The target is a bacterial DNA-directed DNA polymerase.

Target sequence: MDPSDPEQNVSTAPHRKIIHIDMDAFYASVEQRDNSDLCGKPVAVGGSAERGVVAAASYEARKFAVRSAMPSVTAKRQCPELIFVKPRFEVYKAISRQIRDIFAEHTPIIEPLSLDEAYLDVTENLQDIPLARDIALRIREKIKAETGLNASARARPGPR

Starting nanobody (both chains are numbered sequentially): QVQLQESGGGLVQAGESLRLSCAASGGDFIFLAMGWFRQAPGKEREFVASISILLDKTYAMDFVKGRFTISRDNSKNTLYLQMNSLKPEDTAVYYCAASVEDSLRLPSERFAYWGQGTQVTVSS

Folding the sequences together gives this model.
Amino acid sequence: MDPSDPEQNVSTAPHRKIIHIDMDAFYASVEQRDNSDLCGKPVAVGGSAERGVVAAASYEARKFAVRSAMPSVTAKRQCPELIFVKPRFEVYKAISRQIRDIFAEHTPIIEPLSLDEAYLDVTENLQDIPLARDIALRIREKIKAETGLNASARARPGPR
Amino acid sequence: QVQLQESGGGLVQAGESLRLSCAASGGDFIFLAMGWFRQAPGKEREFVASISILLDKTYAMDFVKGRFTISRDNSKNTLYLQMNSLKPEDTAVYYCAASVEDSLRLPSERFAYWGQGTQVTVSS
């Protein structure tokens, strides 16, 4: 008798609160952290040989348009003082696990894209913090305190 | 020098399966991500699936999810694409690609190494 009672159901699910986290120039910043001779210098992590490729570039190197996936010979031509360092993947993995443990303090719903990038669903977070921007700030601060490295974190309405 | 070589393509009927292989050889490079792309006639190359070596995780686009499975054999340095329940819309040249960046979602320009491609044709 009464399909005329319209449901004014605008949404049956809560809006998601998503934080996008990525580390700033991850591999290169780790190498600069661990070797003071590299601080403030243009650094490329990757192979320096004729057929080498840049895996990551420090911010100083990026000023000379050095980018990941760039041939090392091209990168050296654009930045003659560029310093190449061999990657230390076991170190990067260890830092990544440390960072993911920090994420896990806030949410069990973590979607990693890489060692240094992830989406966190903090809609129902474990710390009872109501604003995603405050969660993002706490994560950035703890990453800096525990690793000495910088992260970018932003609250997003994007895909889960 | 790094080289990627695809194999396993061919002509099959809709609903059948194929397994593509991509053998990586040469070079001092360490691939941190590998993936499959495809290009149908008259269309742009599109991303299909990827694997992150360091995360040990995979990702696949929704249009192949549940049908295609990407995997890797570390001991043979070989990437696979198991393609099940094939449809005529899957007809394309399939390309293997590798990157020095360790991300599950990279645009095609971030892949430094590409294979020559292998043709997959699915007839109805």

All structures and binding effects here are computed rather than measured, so they may be mistaken.

## Round 1: F29K, R110K

With F29K in CDR1 and R110K in CDR3, computed binding stays about level. K29 reaches the backbone of target R51 with a hydrogen bond, where phenylalanine had no stable contact. However, K110 loses arginine's hydrogen bond to target S68. Binder D102 also loses its bond to target Y27, along with its closeness to the like-charged target D116. The gains and losses may cancel, and the starting design remains the baseline.

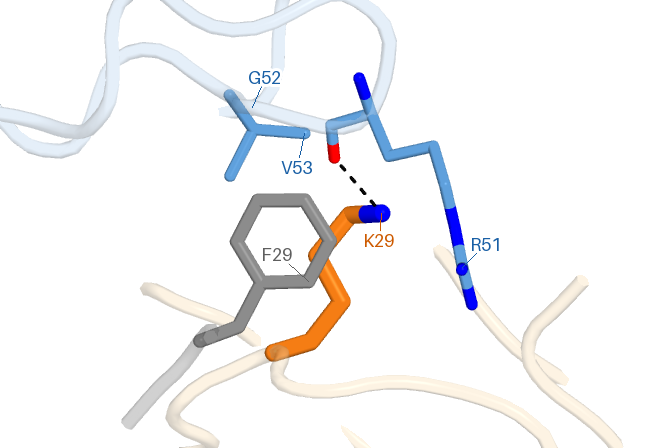
F29K near target R51, G52 and V53, with the old side chain gray, the new one orange and target residues blue. Each close-up shows one of several predicted models, with close polar atoms joined by dashes; the text follows the consensus of the predictions, so the two can differ.

## Round 2: L54W, R110K

Pairing L54W in CDR2 with R110K is predicted to diminish binding sharply. The original L54 lies against target F89, K93 and L115, a largely hydrophobic patch. The variant cannot be placed reliably on the target, so there are no new contacts to explain the drop. Neither mutation is kept.

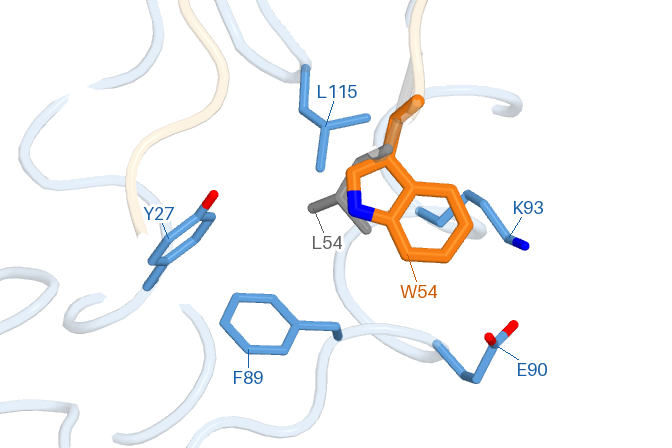
L54W with target Y27, F89, E90, K93 and L115.

## Round 3: L104Y, Y113S

The CDR3 mutations L104Y and Y113S give what is expected to be a weaker binder. L104 rests against target L113, and their backbones hydrogen-bond. Y104 bonds to the backbone of target P112 instead, while binder S103 picks up target L113. Binder S113 gives up tyrosine's faint contact with target R51 and V53, and binder R105 and R110 lose contacts too. An aromatic ring may suit this strand less well than leucine, though either mutation could be responsible. The baseline stands.

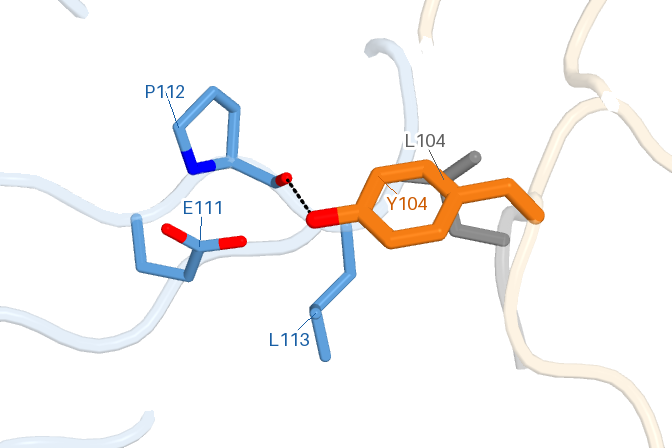
L104Y beside target E111, P112 and L113.

## Round 4: F29V, F111Y, A112N

Computed binding goes up with F29V in CDR1 plus F111Y and A112N in CDR3. The new contacts are modest: V29 grazes target R51 and V53, binder N112 brushes target A69 rather than V53, and binder position 111 stays off the target. Binder D102 loses its bond to target Y27 and its proximity to target D116, but that also happened in round 1 without benefit. The contacts leave the gain unexplained. All three mutations enter the baseline.

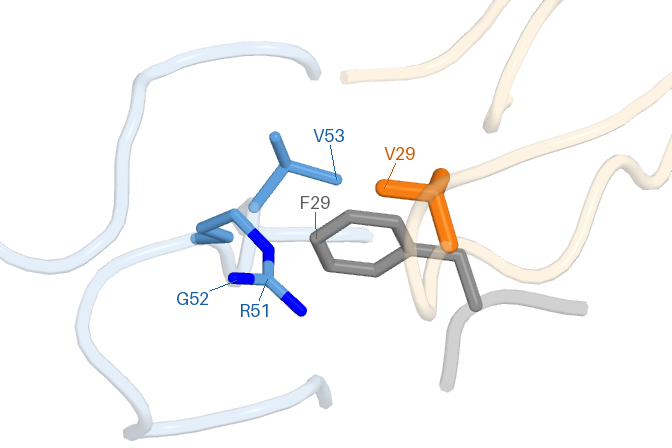
F29V near target R51, G52 and V53.

## Round 5: G27D, D28E, L104W

G27D and D28E in CDR1, together with L104W, are predicted to make a much weaker binder. E28 forms a salt bridge with target R51, while D27 loses glycine's light contact with it. W104 still touches target L113 but trades the backbone pairing for a bond to target P112, echoing round 3. Bulk at binder 104 is a plausible cost, as is losing a flexible glycine. The set is dropped.

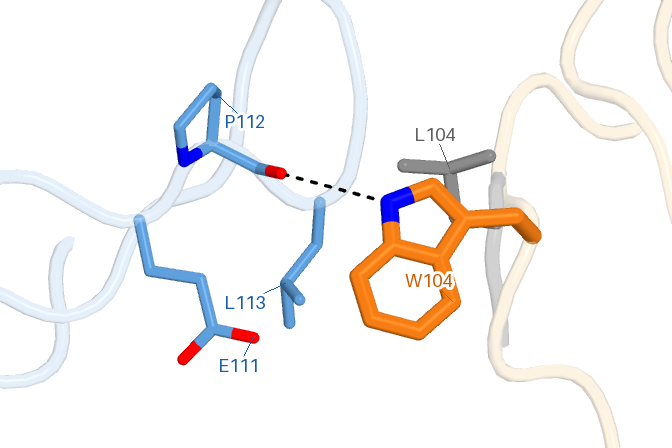
L104W beside target E111, P112 and L113.

## Round 6: E101D, D102L

Computed binding falls steeply with E101D and D102L in CDR3, and the baseline is unchanged. E101 had hydrogen-bonded to target S68, while D102 sat against target S114 and bonded to the backbone of target L115. The variant has no dependable modelled position. A shorter acid might not reach the serine, and leucine's side chain cannot hydrogen-bond, so either could matter.

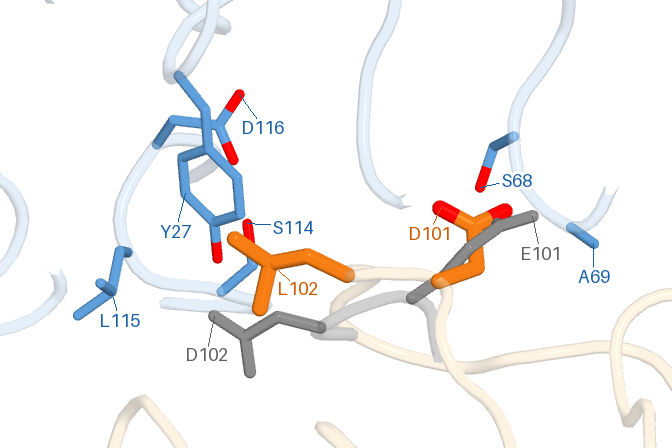
D102L and E101D laid onto the earlier design's pose, with target Y27, S68, A69, S114, L115 and D116.

## Round 7: G27Y, N112W, Y113V

The binder mutations G27Y, N112W and Y113V leave predicted binding essentially unchanged. W112 makes fuller contact with target A69 than asparagine did. Meanwhile binder positions 27 and 113 lose their light contacts with target R51 and V53, respectively, and binder L32 leaves target Y27. Extra surface in one place seems to be offset elsewhere, and none of these carries forward.

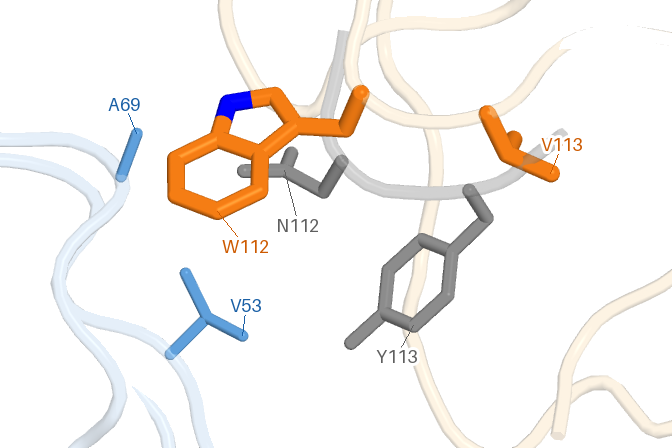
N112W and Y113V near target V53 and A69.

## Round 8: I30Y, S103N

I30Y in CDR1 and S103N in CDR3 are predicted to boost binding. Isoleucine touched target F89, and tyrosine covers both F89 and P87, whose rings are good partners for an aromatic side chain. Where S103 only skimmed target L113 and S114, the longer N103 hydrogen-bonds to target E117. Either could help, and the pair wins despite reduced packing between binder E101 and target S68. Both join the baseline.

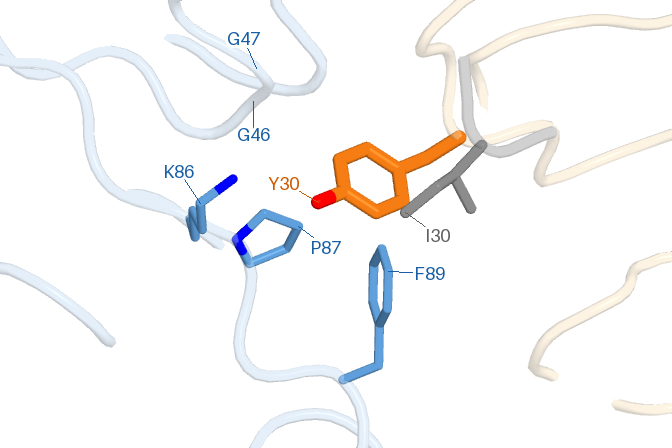
I30Y with target G46, G47, K86, P87 and F89.

## Round 9: L54F, D102T

L54F with D102T is expected to be a far weaker binder and is discarded. No trustworthy complex emerges. In the baseline, L54 meets target F89, K93 and L115, and D102 hydrogen-bonds with target S114 and the L115 backbone. Threonine is polar but lacks aspartate's charge and shape. A second collapse involving D102 points toward that position, although L54F cannot be cleared.

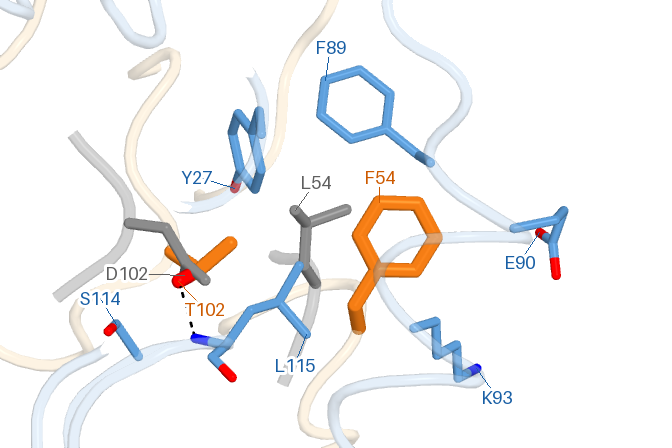
D102T and L54F with target Y27, F89, E90, K93, S114 and L115.

## Round 10: Y30M, D102M, Y113V

Under Y30M, D102M and Y113V, computed binding goes down heavily, so the baseline holds. Again the binder finds no reliable placement. The mutations remove the ring against target P87 and F89, the aspartate beside target S114 and L115, and a faint contact with target V53. Y113V was tolerated in round 7's combination, whereas every variant lacking D102 has collapsed. That suggests the aspartate anchors CDR3, though it is never changed alone.

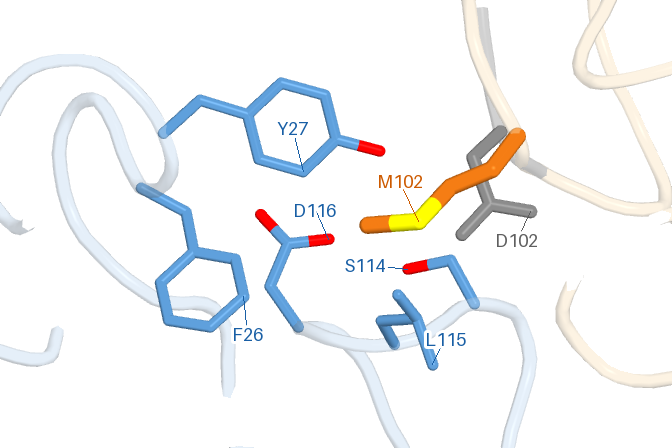
D102M with target F26, Y27, S114, L115 and D116.

## Round 11: Y30I, L104Y

Reverting Y30I while adding L104Y is predicted to diminish binding. I30 keeps target F89 but loses P87. This time Y104 preserves the backbone pairing with target L113 and adds a hydrogen bond to target E111. Binder D102 regains its bond to target Y27 but comes near the like-charged target D116. The decline fits a preference for tyrosine at binder 30, leucine at 104, or both, and those residues stay.

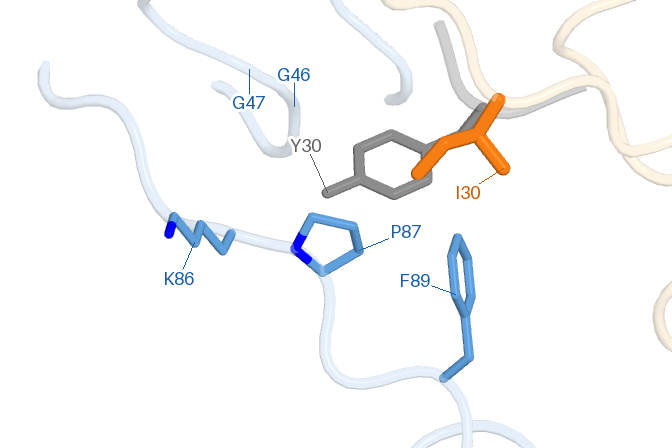
Y30I with target G46, G47, K86, P87 and F89.

## Round 12: D28I, L55V

Computed binding goes down with D28I in CDR1 and L55V in CDR2. D28 lay against target R51, a natural partner for an acid, and isoleucine makes no lasting contact. The shorter V55 keeps target P112 and S114 but exchanges L113 for L115, and binder L32 loses target Y27. Lost charge complementarity or reduced reach could explain the result. Neither mutation is retained.

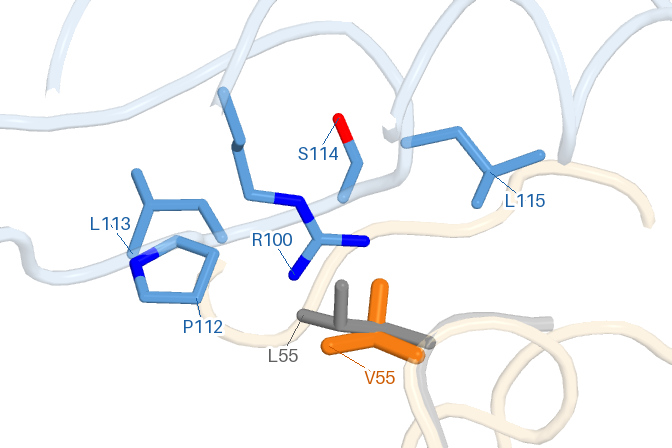
L55V with target R100, P112, L113, S114 and L115.

## Round 13: F31L, L54W

F31L in CDR1 combined with L54W is expected to be a stronger binder, and it becomes the baseline. Binder position 31 has no stable target contact before or after. W54 lays its broad ring against target F89 and L115, giving up K93, and binder D102 sits near target D116 again. Tryptophan plausibly suits this hydrophobic patch, yet it was part of round 2's large drop. Its effect may depend on surrounding mutations, perhaps including F31L through the shape of CDR1.

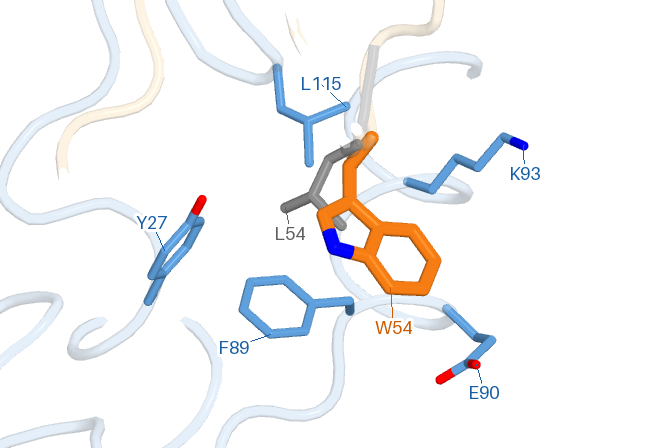
L54W with target Y27, F89, E90, K93 and L115.

## Round 14: M34L, R110K

M34L in CDR1 and R110K make no appreciable difference to computed binding. Both are conservative, and neither position holds a target contact before or after, since binder R110 no longer bonds to target S68 in this baseline. They are left out.

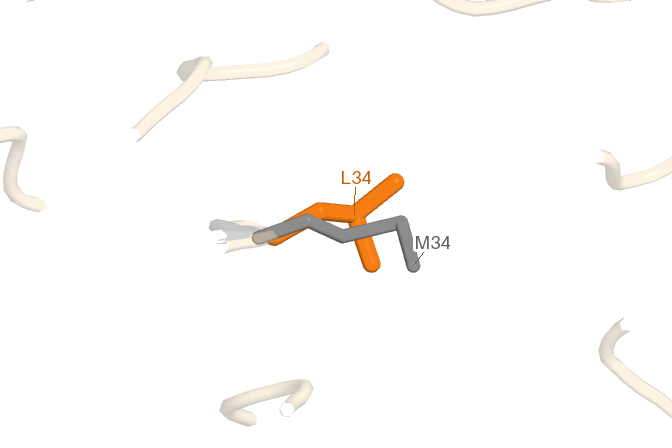
M34L, with no target residue close enough to be drawn.

## Round 15: D56E, S108A

Predicted binding holds about steady with D56E in CDR2 and S108A in CDR3. The longer E56 forms a salt bridge with target K93 that aspartate did not make, while binder position 108 stays off the target. Exposed salt bridges compete with water, which may explain the lack of gain. The baseline is kept.

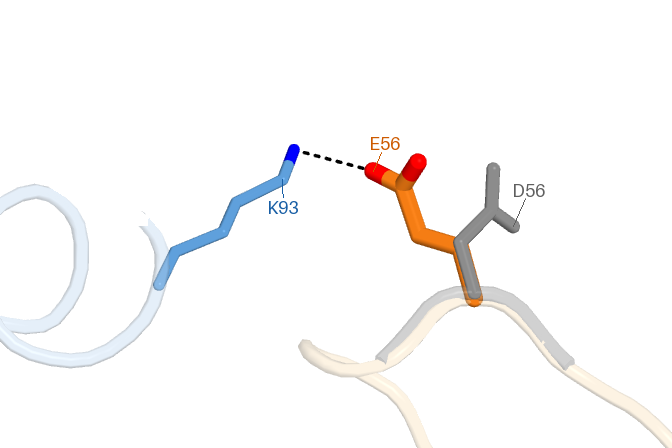
D56E with target K93.

## What this target wants

The best design comes from round 13 and carries F29V, I30Y, F31L, L54W, S103N, F111Y and A112N. It is expected to bind much more strongly than the start, and its interface is modelled with confidence.

Final sequence: QVQLQESGGGLVQAGESLRLSCAASGGDVYLLAMGWFRQAPGKEREFVASISIWLDKTYAMDFVKGRFTISRDNSKNTLYLQMNSLKPEDTAVYYCAASVEDNLRLPSERYNYWGQGTQVTVSS

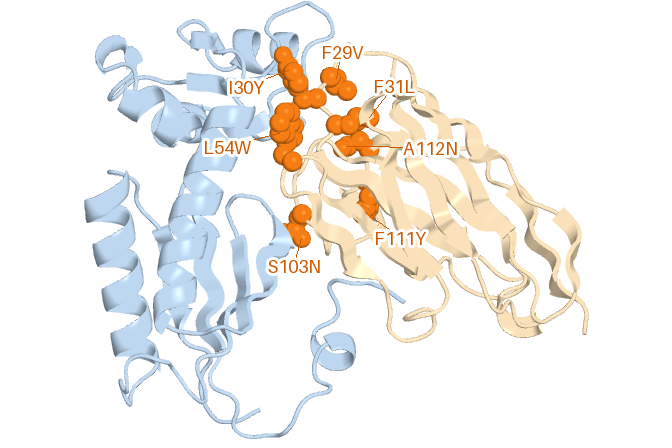
The whole final complex, with the target pale blue, the binder pale orange and side chains that differ from the start as orange spheres.

The predictions favor hydrophobic cover around target F89. Binder Y30 spans target G46, P87 and F89, binder L32 meets target Y27 and F89, and binder W54, in this background, covers target F89 and L115. Binder L55 and K57 rest against target P112, and binder V29 and V100 against target V53.

Along the target stretch from E111 to E117, they favor precise polar pairing from CDR3. Keep binder D102 for target S114 and L115, despite the nearby acid D116. Binder N103 bonds to target E117, binder L104 pairs backbones with target L113, and binder R105 forms a salt bridge with target E111. An acid at binder 28 complements target R51.

The predictions argue against replacing binder D102 or putting an aromatic at binder 104, with the caveat that these changes always came with others. An added hydrogen bond or salt bridge is not enough to assume a gain, since several variants acquire one without better computed binding.